Substitutions in a minibinder against a RinA family regulator

The target was a RinA family phage transcriptional regulator from Weissella, possibly a single domain of it: MADKLDHILSDYFTGKLEANIKLRKLELSHHTNHDDNVGGGRMQNNIVRNTETTMLKVESDRLIQDWLYASQVIELMFALELDNVQRIIKARYGQRRTWIDISMSEHVDVRTVIRWRDDFKNKLKRPLKNVL

The starting design was a 63-residue minibinder: HFSEALAELRAFIAEILRILREFREREREPPPDPPEAEETRARLRAIAFAAFDEYQERRNRNQ

A model of the two together, with the target as the first chain:
């Protein structure tokens, strides 16, 4: 069974994590504009303040912060791996290939490929424990 | 407050990624000594973990 770390890795390598961040930013922008329209009072010539308010909401939004942090952790820890590990991680999480397919194309025993993935996941557990 | 901590981490990570790009170019052209290459990666990994721990500590205090 895939754990929470497998889910966020899949989201990262498929681009879904980046899409979630963008969609959340749009959601916060819509909520800000809705509040201004409902809040009453004179709101003319407040475009600059609405932009600043949206920027502050995005900068303080805990979900966006956690997603950006997770993305940065994965990017760096992935970049620190050797090329062979990077290939199998991309193949598994970005291309959703089976371990047997990856093992055959890399000419490496399937248990070794899974060990490489497990070693990578283990390095992510501590920095991501509060985000998962 | 969280925004500042995250921005500092992002800048620090960007610097590490720049160093890694330079290191990878050397690894590709001439094959590097595997112990030296692994030592450099291990050092960068340790530095990264320290930065992650500091960020997470600051995040948890501000909840």
């Amino acid at each position: 069974m895939a754990d929470k770390l497998d889910h966020i890795l899949s989201d990262y390598f498929t681009g879904k994590l980046e899409a979630n961040i963008k969609l959340r930013k749009l959601e916060l922008s819509h909520h800000t504009n809705h509040d201004d329209n409902v809040g009453g009072g004179r709101m003319q010539n407040n475009i600059v303040r609405n932009t600043e308010t949206t920027m502050l909401k995005v900068e303080s939004d805990r979900l966006i912060q956690d997603w950006l942090y997770a993305s940065q952790v994965i990017e760096l820890m992935f970049a620190l791996e050797l090329d062979n590990v990077q290939r199998i991680i991309k193949a598994r999480y970005g291309q959703r290939r089976t371990w047997i397919d990856i093992s055959m194309s890399e000419h490496v025993d399937v248990r070794t490929v899974i060990r490489w993935r497990d070693d990578f996941k283990n390095k992510l557990k501590r920095p991501l424990k509060n985000v998962l | 407050h969280f925004s500042e901590a995250l921005a500092e981490l992002r800048a620090f990570i960007a610097e590490i990624l720049r160093i890694l790009r330079e290191f990878r170019e050397r690894e590709r052209e001439p094959p590097p000594d595997p112990p030296e290459a692994e030592e450099t990666r291990a050092r960068l990994r340790a530095i990264a973990f320290a930065a992650f721990d500091e960020y997470q500590e600051r995040r948890n205090r501000n909840q």

The site was largely helical. On the target, it ran from E59 through Y69, Q72, L76, M77 and L80 to E81, and included K123, R126 and P127. All structures and binding outcomes below were computed, and none was measured. The starting design, which could not be placed reliably on the target, served as the first baseline, the best design so far against which each trial was judged.

Trial 1. R45I, in binder helix 2, was predicted to be helpful. The binder now took up a defined position, with I45 against the target's M77 and L80. A hydrophobic side chain probably suited these nonpolar neighbors better than a charged one. The substitution was kept.

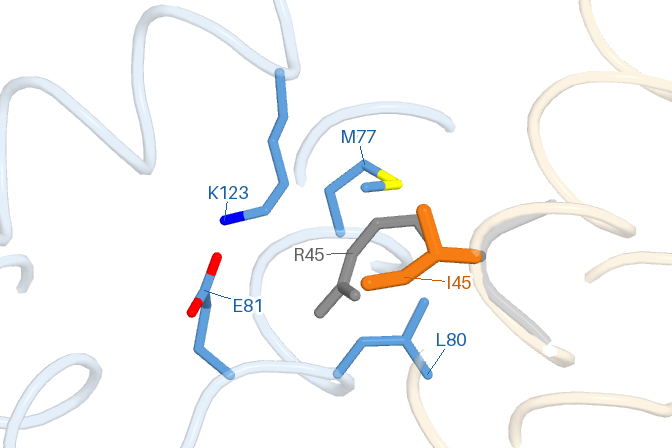
R45I near the target's M77, L80, E81 and K123, with the old side chain gray, the new one orange and target residues blue. Each close-up shows one of several predicted models, with close polar atoms joined by dashes; only those that persist from model to model count as bonds in the text.

Trial 2. F49Y, in helix 2, left predicted binding about the same. Tyrosine retained phenylalanine's contacts with the target's M77 and P127, but hydrogen bonded to the K123 backbone instead of resting against that residue. Binder R24 also gained a hydrogen bond to the target's E81 backbone. The baseline stood.

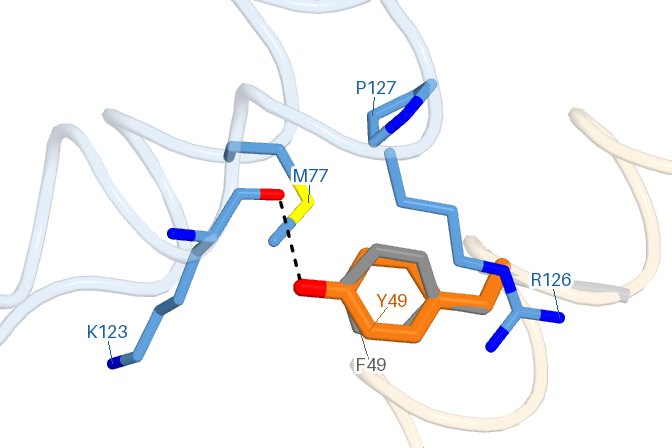
F49Y with the target's M77, K123, R126 and P127.

Trial 3. L17V/R41S/Y55W was strongly disfavored by the calculation. In the baseline, L17 lay against the target's E75 and L76, and Y55 against Y69, while R41 formed a salt bridge with E81 and a hydrogen bond to the L80 backbone. The variant had no reliable placement and was discarded, with no single substitution identifiable as the cause.

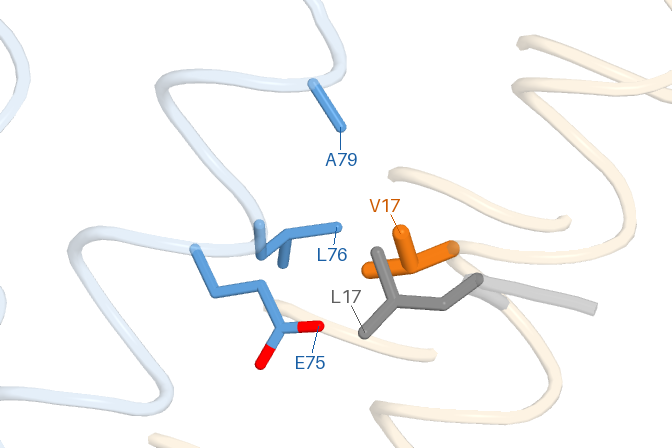
L17V with the target's E75, L76 and A79.

Trial 4. I13V, in helix 1, gave a design expected to be a stronger binder, and it became the baseline. Both side chains touched the target's Q72 and L76, so the contacts did not explain the gain. Valine, one carbon smaller, may have fitted more comfortably.

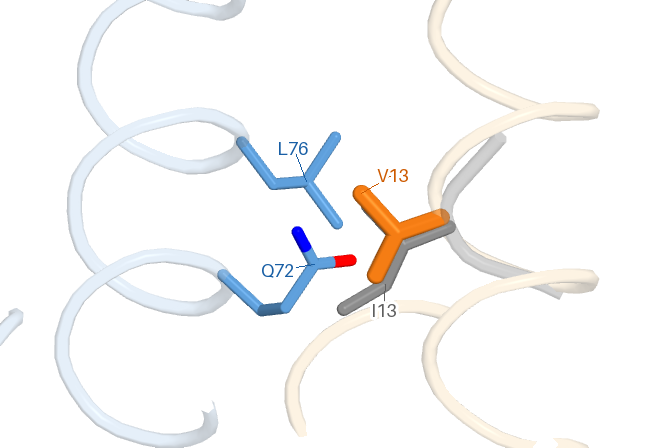
I13V with the target's Q72 and L76.

Trial 5. The calculation favored R10I, also in helix 1. Arginine had leaned on the target's Q72 without forming a salt bridge, and isoleucine kept that contact, perhaps supplying it with less flexibility and no charge to accommodate. It was carried forward.

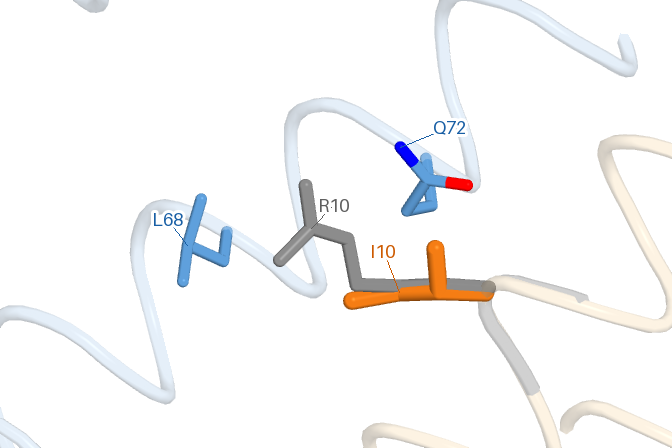
R10I with the target's L68 and Q72.

Trial 6. R59Y, in helix 2, was predicted to be harmless but no improvement. Arginine had paired with the target's D66 while lying close to the like charge of R62. Tyrosine hydrogen bonded to R62 and touched N130, and binder Q56 moved from the target's Y69 to P127. Losing both an attraction and a repulsion may have balanced out. R59 stayed.

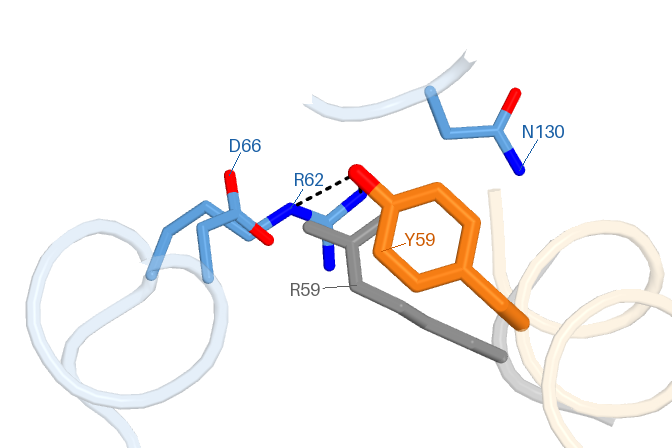
R59Y with the target's R62, D66 and N130.

Trial 7. S3G/L20A/Q56M was expected to be a weaker binder and was dropped. Position 3 still only grazed the target, and M56 met the target's Y69 as glutamine had. The clearest change was in helix 1, where L20 had covered the target's A79 and L80 but alanine scarcely reached L80. That loss was a plausible cause, though it was not isolated.

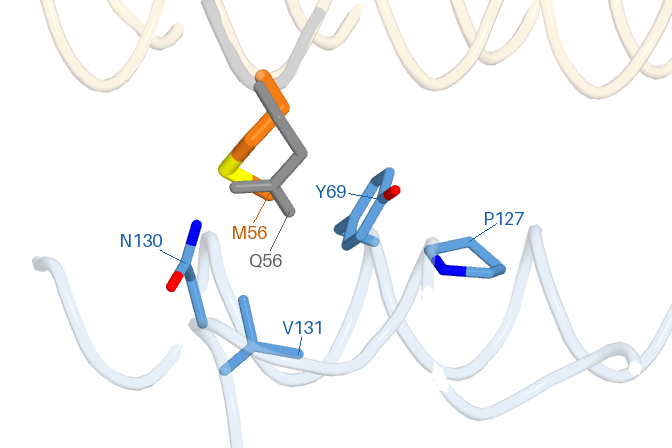
Q56M with the target's Y69, P127, N130 and V131.

Trial 8. L17I/I45K/F49Y was predicted to be very harmful, and the baseline was unchanged. The complex no longer had a dependable arrangement. F49Y alone had been neutral, which cast suspicion on the other two. Lysine returned a positive charge to the position facing the target's M77 and L80, while isoleucine altered the shape presented to E75 and L76.

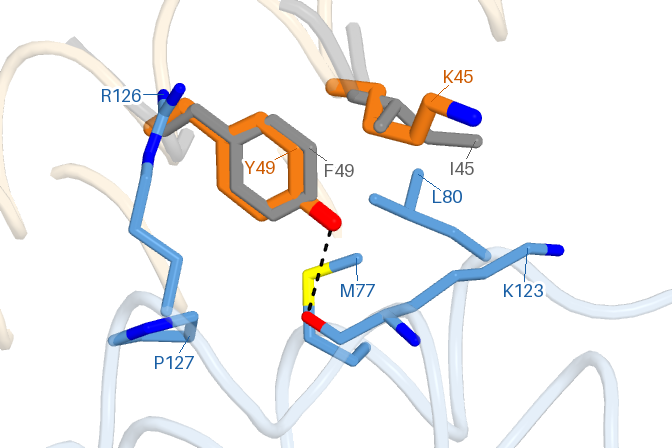
F49Y and I45K with the target's M77, L80, K123, R126 and P127.

Trial 9. L6M/A7R/D33T was favored by the calculation and adopted. In helix 1, M6 preserved leucine's contacts with the target's Q65, L68 and Y69, and R7 formed a salt bridge with E59 where alanine had made no lasting contact. Loop position 33 stayed clear of the target, and binder L17 lost touch with L76. The salt bridge may have contributed, but the three substitutions were only tested together.

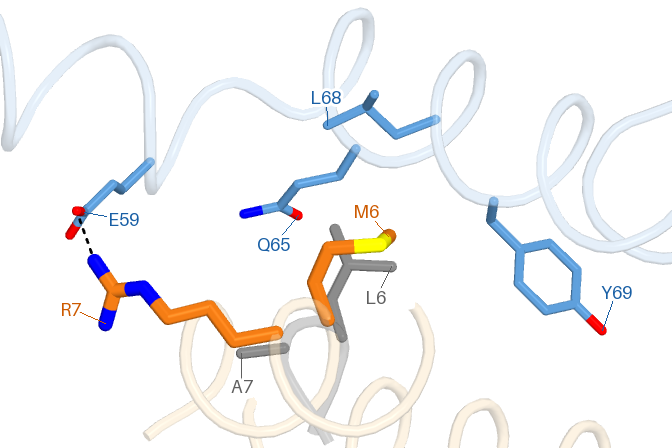
L6M and A7R with the target's E59, Q65, L68 and Y69.

Trial 10. F2P/S3G/F12A was predicted to be helpful and gave the next baseline. In the N-terminal loop, P2 rested on the target's E59 and S60, whereas phenylalanine had met Q65. G3 only brushed E59, and A12 gave up a marginal contact with L76. Binder L17 regained the target's L76, while F49 lost K123. Smaller side chains may have let helix 1 settle better, although none could be credited individually.

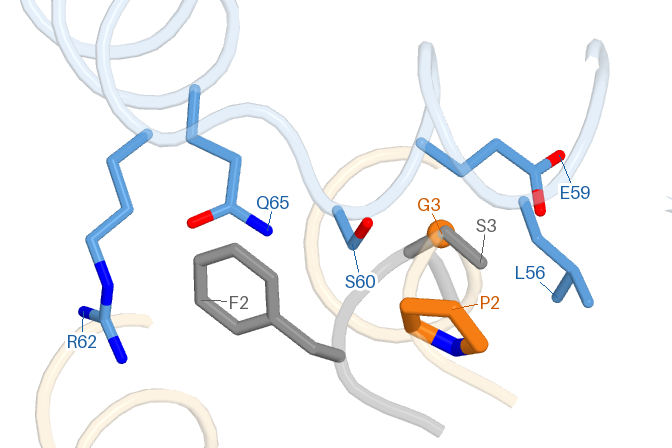
F2P and S3G with the target's L56, E59, S60, R62 and Q65.

Trial 11. L9T/L20T/Q63N was expected to be a much weaker binder and was rejected. No credible placement remained. L9 had lain against the target's Y69 and Q72, and L20 against A79 and L80, whereas terminal Q63 hardly touched R62. Shorter, more polar threonines probably stripped helix 1 of hydrophobic support at both ends.

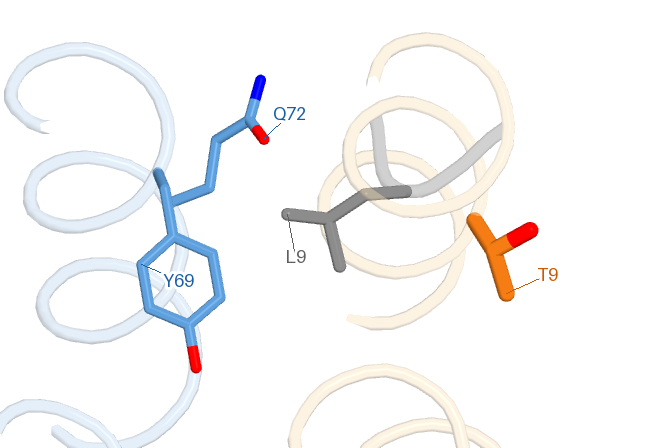
L9T with the target's Y69 and Q72.

Trial 12. The calculation strongly disfavored L9A/V13P/F49Y, which was not kept. A9 lost the target's Y69 and Q72, P13 no longer reached L76, and binder P2 and M6 also lost contacts. Hydrogen bonds appeared at binder Y49, F52 and Y55 but did not compensate. Removing leucine's bulk and placing a helix-breaking proline within helix 1 were both likely liabilities.

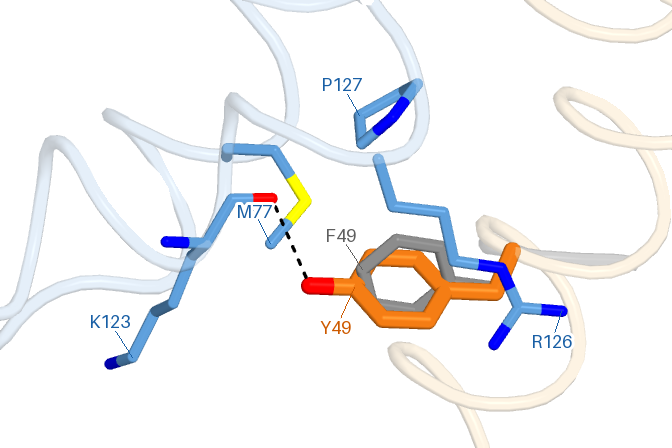
F49Y with the target's M77, K123, R126 and P127.

Trial 13. P2T/R41M/L44Y was predicted to be severely harmful and was set aside. None of the new side chains held a stable contact, and the binder shifted, with V13, L17 and L20 losing the target's Q72, L76 and L80, respectively. Methionine could not replace R41's salt bridge to E81, and tyrosine may have been too large for L44's place beside L80. These effects could not be separated from the loss of P2's contacts.

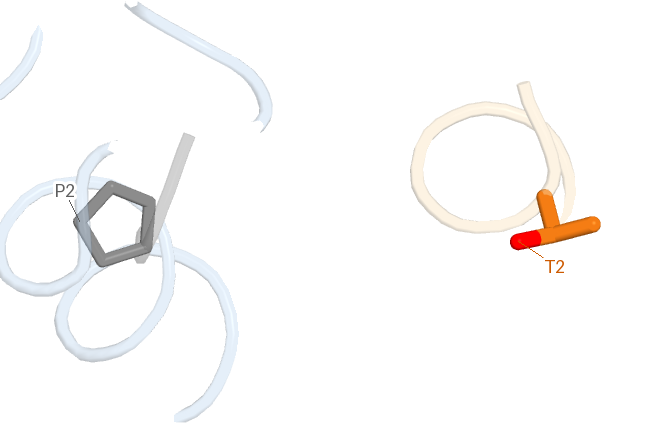
P2T with the old binder laid onto the new pose, where no target residue is close enough to be drawn.

Trial 14. N60R, late in helix 2, made no appreciable difference to predicted binding. Neither side chain engaged the target persistently, so the added charge presumably had no partner. N60 was retained.

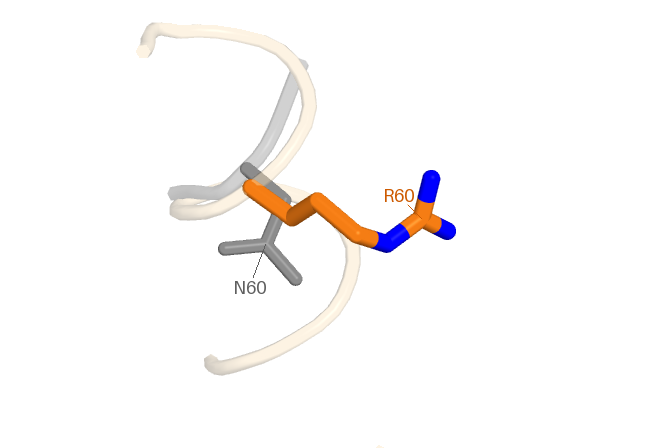
N60R, with no target residue close enough to be drawn.

Trial 15. F49Y, tried alone on the updated baseline, was again predicted to be harmless without helping. Both rings met the target's M77 and P127, and tyrosine added its hydrogen bond to the K123 backbone. That bond may only have repaid the cost of taking the hydroxyl out of water. F49 remained.

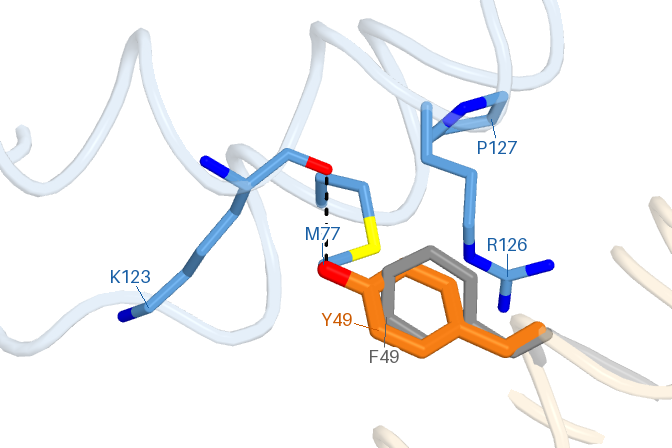
F49Y with the target's M77, K123, R126 and P127.

Trial 16. D53Y, in helix 2, was heavily disfavored by the calculation and was not adopted. Aspartate had formed a salt bridge with the target's R126, and with tyrosine the binder could no longer be positioned with confidence. The lost charge, the added bulk or both may have been responsible.

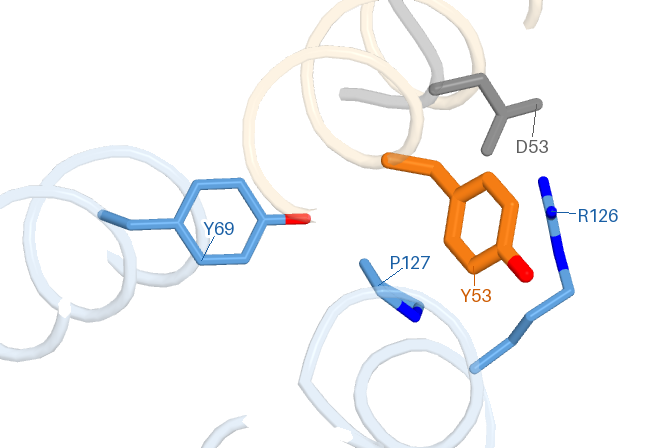
D53Y laid onto the earlier design's pose, with the target's Y69, R126 and P127.

The best design overall came from trial 10 and carried F2P/S3G/L6M/A7R/R10I/F12A/I13V/D33T/R45I. It had a confidently modelled interface and was expected to be a far stronger binder than the start.

Its sequence was: HPGEAMRELIAAVAEILRILREFREREREPPPTPPEAEETRARLIAIAFAAFDEYQERRNRNQ

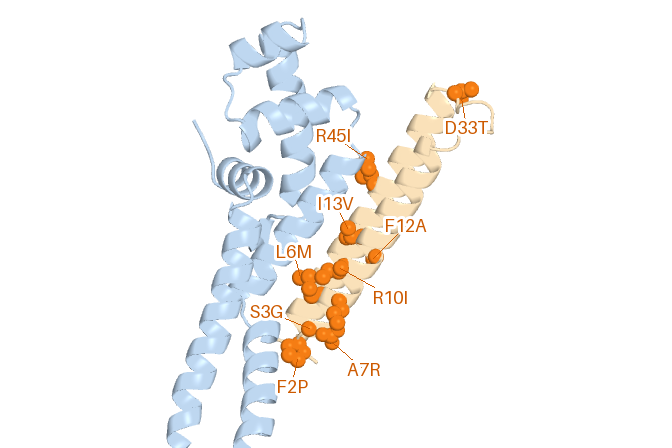
The final complex, with the target pale blue, the binder pale orange and side chains that differ from the start as orange spheres.

The predictions favored a binder that covered the target's Y69, Q72, L76, M77 and L80 with hydrophobic side chains from both helices. Single substitutions supported isoleucine at binder positions 45 and 10 and valine at 13. Leucines at 9, 17, 20 and 44 appeared worth preserving, although they were only changed in combinations. Either phenylalanine or tyrosine served at 49, facing the target's M77 and P127, beside the broadly engaged but untested binder F52.

Around this core, the predictions favored complementary charges: most clearly binder D53 opposite the target's R126, and more tentatively R41 opposite E81 and R7 opposite E59. Positions 59 and 60 tolerated the substitutions tried, and extra hydrogen bonds alone did not ensure a gain. The changes to avoid were a positive charge at 45, tyrosine at 53 and, on the evidence of combined substitutions, smaller or polar replacements for the interface leucines or a proline in the middle of helix 1.